Reshaping a minibinder against a UPF0122 protein

The surface our binder covers is mostly helical: a leucine-rich stretch near the target's N-terminus, an acidic patch where another helix runs into a loop, and a largely polar flank farther along the chain. It belongs to the UPF0122 protein IAB00_00875 from Bacillota, and the sequence used may be just one domain.

Here is the target: MHKPEKLKELGKKLLLFDVYGGLLTEKQQQALALTYNDDYSLGEIAALLHISRQAVFDSIRRSEELLQSYEVKLGLIARNRREQQLIERLKLAEQNADWLEVAAVRQALSQELYD

And here is the starting minibinder, 93 residues long: MSKMEKKALERLLLIALRFVYKWRQRGGEEAEFTREEFEKFLKKNYGKGIKQSDEDKEALIKAGKEFIDENLKPGEKYSVRDLFLAIVEEFSR

Structure prediction before any mutation:
């Protein structure tokens, strides 16, 4: 985990785990938390859980694929990003007394919240 | 650096990476944060280790304080891009 592109990939996985991890089984959550929260290697997790390194690898890979599929289907991270960016735009517009921009952001927020 | 200290730093950097990606939700790579916001986030996350002894947690907190003192000045704003680059640099050592 030392190259920037690998760290970017890991950062996205951490976000997915933080949002969707509760949808995984307890065993899947444990394996991912050991690597994501405790920085354990596959071999260390295998020793700790008394299973093979291959079983740990397979479990982590499947769990990460499930987390990705939940975001494809539910889009909660993408929706939150859009909402947070609009909120930050609103704060800046209000600080600058840019009332045309305030109105534009309020309209965009209203549309984002429409079900 | 001891084995415990190196492990603590690596765990700290994972928490910092979480912060980067959470903060990017606001404005991408240029989203700004303060030292105080980062400190609050770390405090919330120091206890999340599953197999974390009290000694492990103390080492993690120490690593966090040292990272902050080295990279972030009070009252200044930083971009998440700056923090990501600091994380990359620390993992390269």
């Amino acid at each position: 985990m030392h190259k920037p592109e690998k760290l970017k990939e890991l950062g996205k996985k951490l976000l997915l785990f933080d949002v969707y991890g509760g949808l995984l089984t307890e065993k899947q959550q444990q394996a991912l938390a050991l690597t994501y929260n405790d920085d354990y290697s596959l071999g260390e997790i295998a020793a700790l859980l008394h299973i093979s390194r291959q079983a740990v690898f397979d479990s982590i890979r499947r769990s990460e694929e499930l987390l990705q599929s939940y975001e494809v289907k539910l889009g909660l991270i993408a929706r939150n990003r859009r909402e947070q960016q609009l909120i930050e735009r609103l704060k800046l517009a209000e600080q600058n007394a840019d009332w045309l921009e305030v109105a534009a952001v309020r309209q965009a927020l209203s549309q984002e919240l429409y079900d | 650096m001891s084995k415990m200290e190196k492990k603590a730093l690596e765990r700290l950097l994972l928490i910092a990476l979480r912060f980067v990606y959470k903060w990017r939700q606001r404005g991408g790579e240029e989203a700004e944060f303060t030292r105080e916001e980062f400190e609050k986030f770390l405090k919330k996350n120091y206890g999340k280790g599953i197999k974390q002894s009290d000694e492990d947690k103390e080492a993690l907190i120490k690593a966090g304080k040292e990272f902050i003192d080295e990279n972030l000045k009070p009252g200044e704003k930083y971009s998440v891009r700056d923090l990501f680059l600091a994380i990359v640099e620390e993992f390269s050592r």

Every structure and binding outcome here comes from prediction, and none has been measured. Each step edits the best design so far, which we call the parent.

We begin with K7E. Carrying it, the binder is predicted to bind far worse than the parent. K7, on binder helix 1, hydrogen-bonds to the backbone of target D38 and D39 and rests against Y40. The variant has no reliable placement, plausibly because this acidic patch repels glutamate.

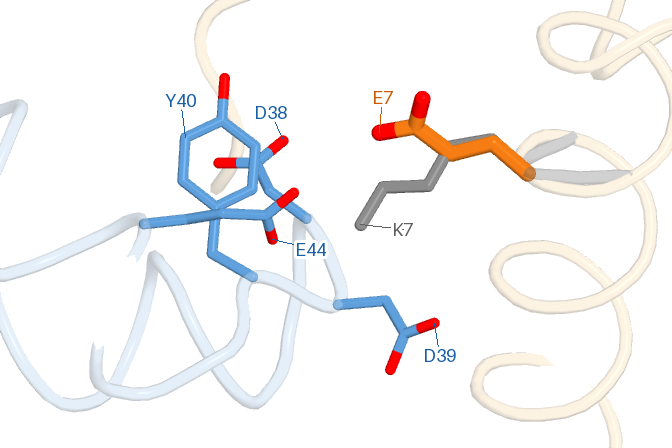
K7E is overlaid on the parent's pose near target D38, D39, Y40 and E44, with the old side chain gray, the new one orange and target residues blue. In every panel, a dashed line is a polar contact in that particular model; only those that persist from model to model count as bonds in the text.

Next is V88A, and predicted affinity drops sharply. V88, on binder helix 4, sits against target P4 and L7. Alanine probably leaves that hydrophobic contact underfilled, and no convincing complex emerges.

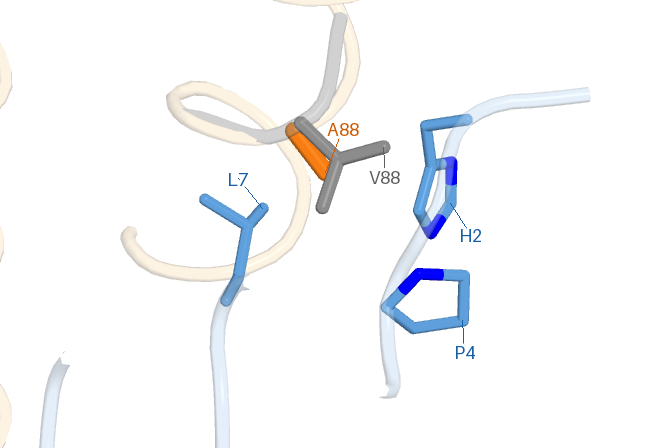
V88A is shown beside target H2, P4 and L7.

R11F, placed in the parent, seems strongly unfavorable to modelled binding. On helix 1, R11 forms a salt bridge with target D38. Phenylalanine offers that polar site neither charge nor hydrogen bonds, which may be why the binder's position becomes uncertain.

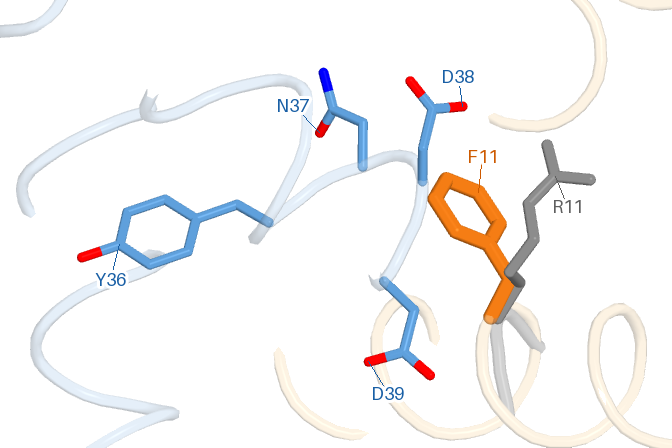
R11F is overlaid on the parent's pose near target Y36, N37, D38 and D39.

With E66D, the binder is expected to bind worse than the parent. Neither side chain at this helix 3 position keeps contact with the target. Elsewhere, binder K7 leaves target Y40, while binder Q25 moves its hydrogen bond from the backbone of target R81 to that of I77 and meets N80. These shifts do not clearly explain the loss.

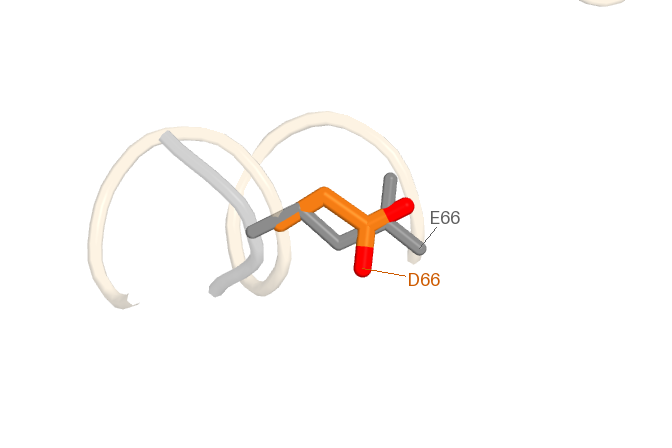
E66D is shown with no target residue close enough to draw.

After K7Q+L17F+R26H, computed affinity is greatly reduced. In the parent's helix 1, K7 holds the acidic patch, L17 nestles among target L7, L10, G11 and L14, and R26 pairs with target E88. Crowding by phenylalanine or lost polar contacts could explain the unresolved docking, but we cannot separate them.

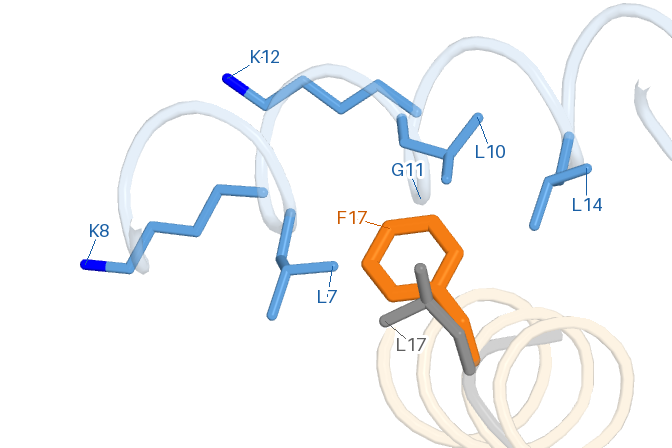
L17F is overlaid on the parent's pose among target L7, L10, G11 and L14.

I50Y appears highly unfavorable to predicted binding. I50, in a binder loop, lies against target A33 and L34 while its backbone bonds to D38. Tyrosine may be too bulky to preserve that arrangement, and the variant finds no dependable fit.

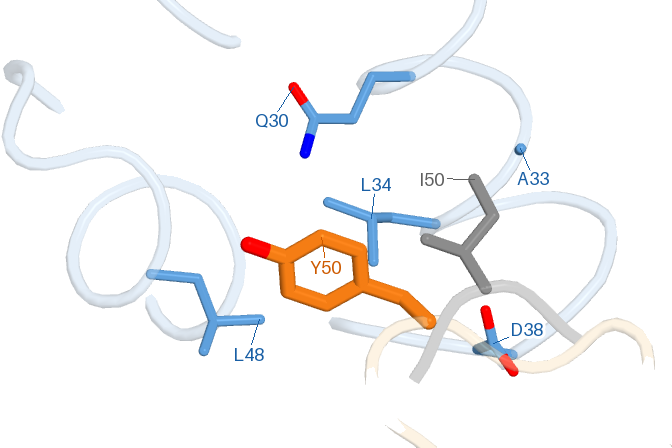
I50Y is shown with target Q30, A33, L34, D38 and L48.

Carrying S2K+R11K+Q25S, the binder is modelled as binding far worse. Binder S2 has no lasting target contact, whereas R11 engages target D38 and Q25 engages target R81. Lysine keeps arginine's charge without its branched hydrogen-bonding group, and serine lacks glutamine's reach. Either might matter, but the complex is too uncertain to tell.

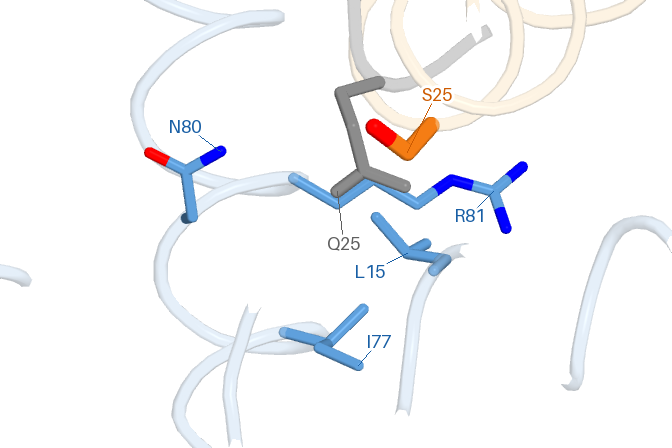
Q25S is overlaid on the parent's pose near target L15, I77, N80 and R81.

After Q25W, predicted affinity improves. Where glutamine touches target R81 and bonds to its backbone, tryptophan spreads across L15, V19, I77 and N80, hydrogen-bonding to N80. Burying this hydrophobic surface plausibly helps. Meanwhile, binder R11 trades its salt bridge with target D38 for a bond to the N37 backbone. This variant becomes the parent.

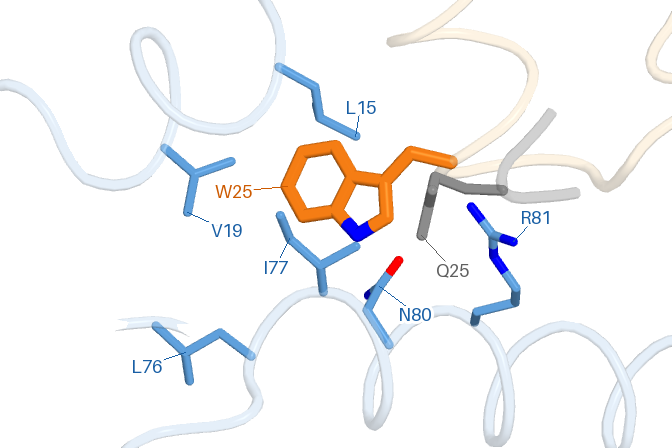
Q25W is shown among target L15, V19, I77, N80 and R81.

Y21M looks very damaging to computed binding. The ring of Y21, on helix 1, lies over target G11 and K12. Glycine leaves a shallow spot that probably suits a flat ring better than flexible methionine, and the variant cannot be placed reliably.

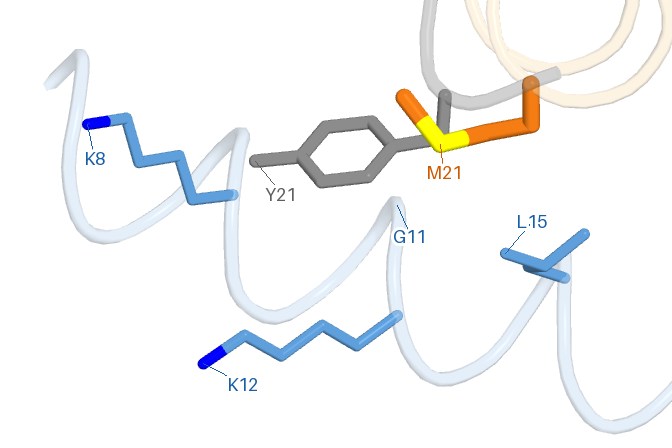
Y21M is shown against target K8, G11, K12 and L15.

With W25Q+K51Q+S92E, the binder is predicted to bind far worse than the parent. The edits remove the tryptophan ring, neutralize a loop lysine lying against target L34, Y40 and L48, and add an acid at a helix 4 position with no regular target partner. No trustworthy complex remains to show which matters.

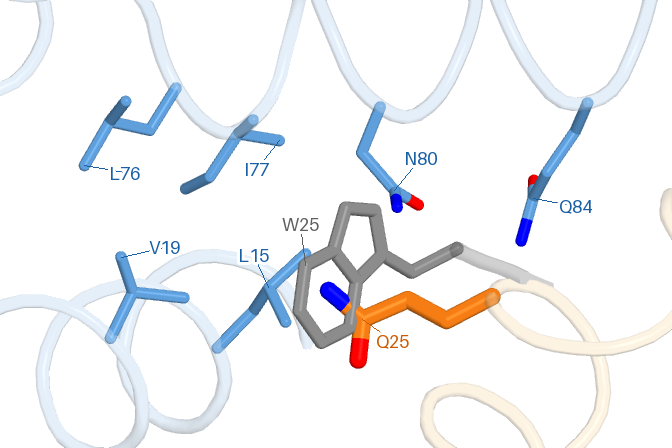
W25Q is shown with target L15, V19, I77, N80 and Q84.

Expected affinity after R11Q+R18I+F91I falls steeply. Binder R11 contacts target N37 and D38, and F91, on helix 4, touches target H2 and L7. R18, on helix 1, pairs with target D18 and hydrogen-bonds to N37 and the Y36 backbone. Isoleucine cannot reproduce that network, though any of these edits could contribute to the unsettled docking.

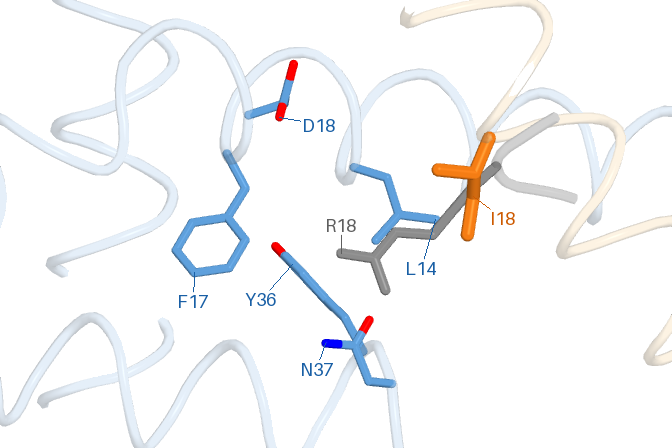
R18I is shown among target L14, F17, D18, Y36 and N37.

W25E seems to make little difference to predicted binding. Glutamate keeps contact with target I77, gives up L15, V19 and N80, and gains a salt bridge to R81. The charge pair may compensate for the lost burial. The parent keeps W25.

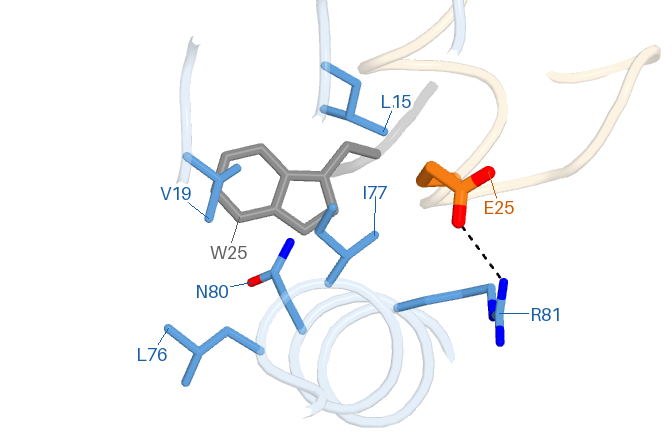
W25E is shown near target L15, V19, I77, N80 and R81.

Carrying E10R+K51Q+F91L, the binder is predicted to bind better than the parent. On helix 1, E10 puts a negative charge beside target D39, and arginine turns that into a salt bridge. Q51 retains lysine's contacts with target L34, D38, Y40 and L48. L91 stays on target L7, loses H2 and gains a backbone hydrogen bond to K3. The charge reversal is an appealing explanation, but it is not tested alone. All three edits go forward.

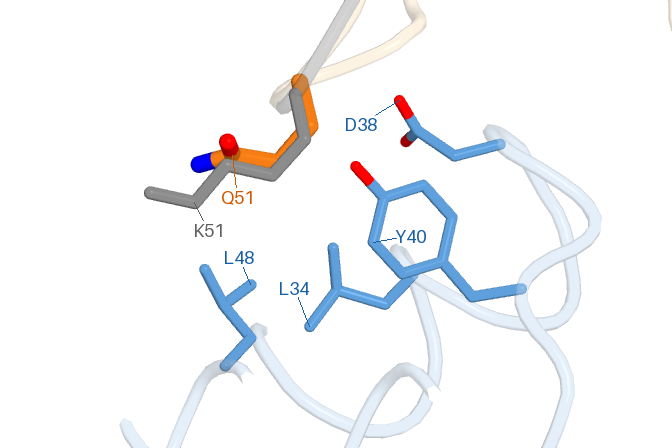
K51Q is shown with target L34, D38, Y40 and L48.

After R11N+E29Q+K48N, modelled affinity is much lower. The binder's loop residues only graze the target, E29 at R81 and K48 at N37 and D38, while R11 bonds to the target's N37 backbone. Asparagine may be too short to replace it, although this combined change gives no clear structure to check.

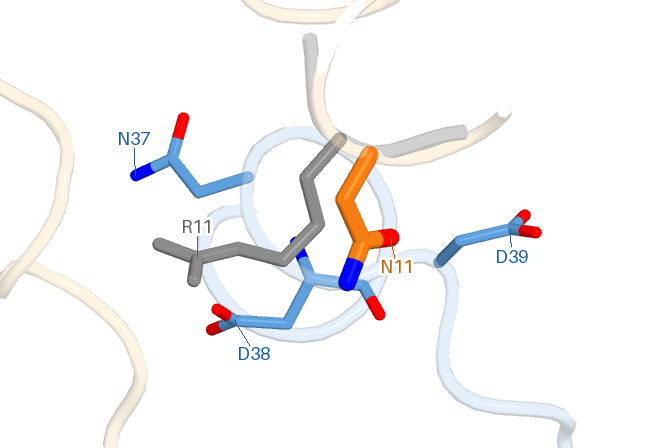
R11N is shown beside target N37, D38 and D39.

R11E appears strongly unfavorable to computed binding. An arginine that bonds to target N37 and leans on D38 becomes an acid facing an acidic patch. Repulsion and the lost hydrogen bond probably explain why no definite binding mode emerges.

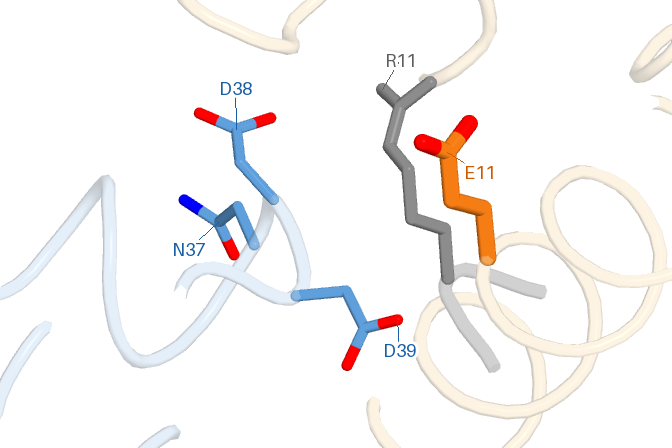
R11E is shown beside target N37, D38 and D39.

With W25Q, the binder is expected to bind better than the parent, and the edit is kept. Glutamine preserves the hydrogen bond that tryptophan now makes to the target's I77 backbone, and rests on R81 instead of the hydrophobic cluster. Binder K7 also shifts from target Y40 to D39. This reverses the earlier preference at position 25. The contacts do not say why, but the intervening edits may have changed how the binder sits.

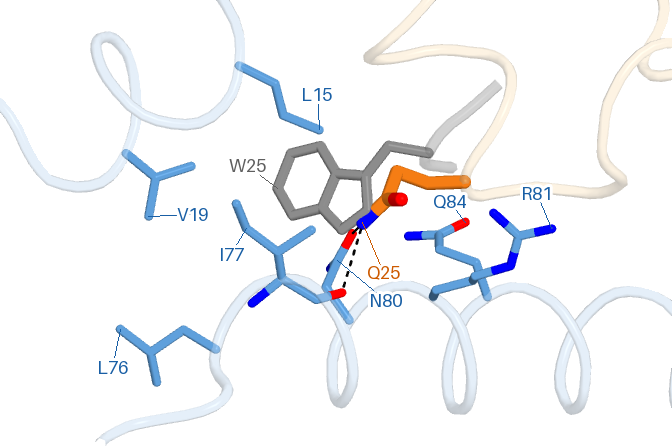
W25Q is shown among target L15, V19, I77, N80, R81 and Q84.

That gives us the best design overall: MSKMEKKALRRLLLIALRFVYKWRQRGGEEAEFTREEFEKFLKKNYGKGIQQSDEDKEALIKAGKEFIDENLKPGEKYSVRDLFLAIVEELSR

It differs from the start by E10R+K51Q+F91L and is predicted to bind far better, with a confidently modelled interface.

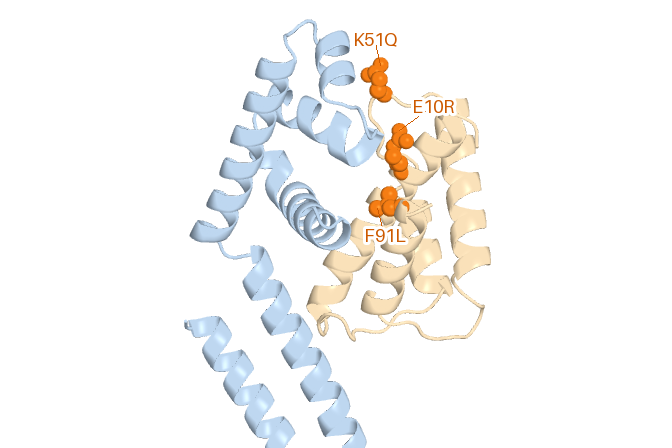
The final complex shows the target in pale blue and the binder in pale orange, with side chains that differ from the start as orange spheres.

So what does this target want? Around its D18, D38, D39 and E44, the predictions favor long, positive hydrogen-bond donors on binder helix 1: K7, R10, R11 and R18. Single edits support K7 and R11, while the case for R10 and R18 rests on contacts and combined edits.

Against the target's N-terminal helix, the favored design sets hydrophobic L14, L17, F84 and L91 and the ring of Y21, and it retains V88. Binder I50 and Q51 cover target L34 while their backbones bond to D38. Position 25 can take glutamine, tryptophan or glutamate, depending on context.

The predictions argue against acids at binder positions 7 and 11, phenylalanine at 11, tyrosine at 50, methionine at 21 and alanine at 88. Even away from the interface, they prefer glutamate to aspartate at position 66.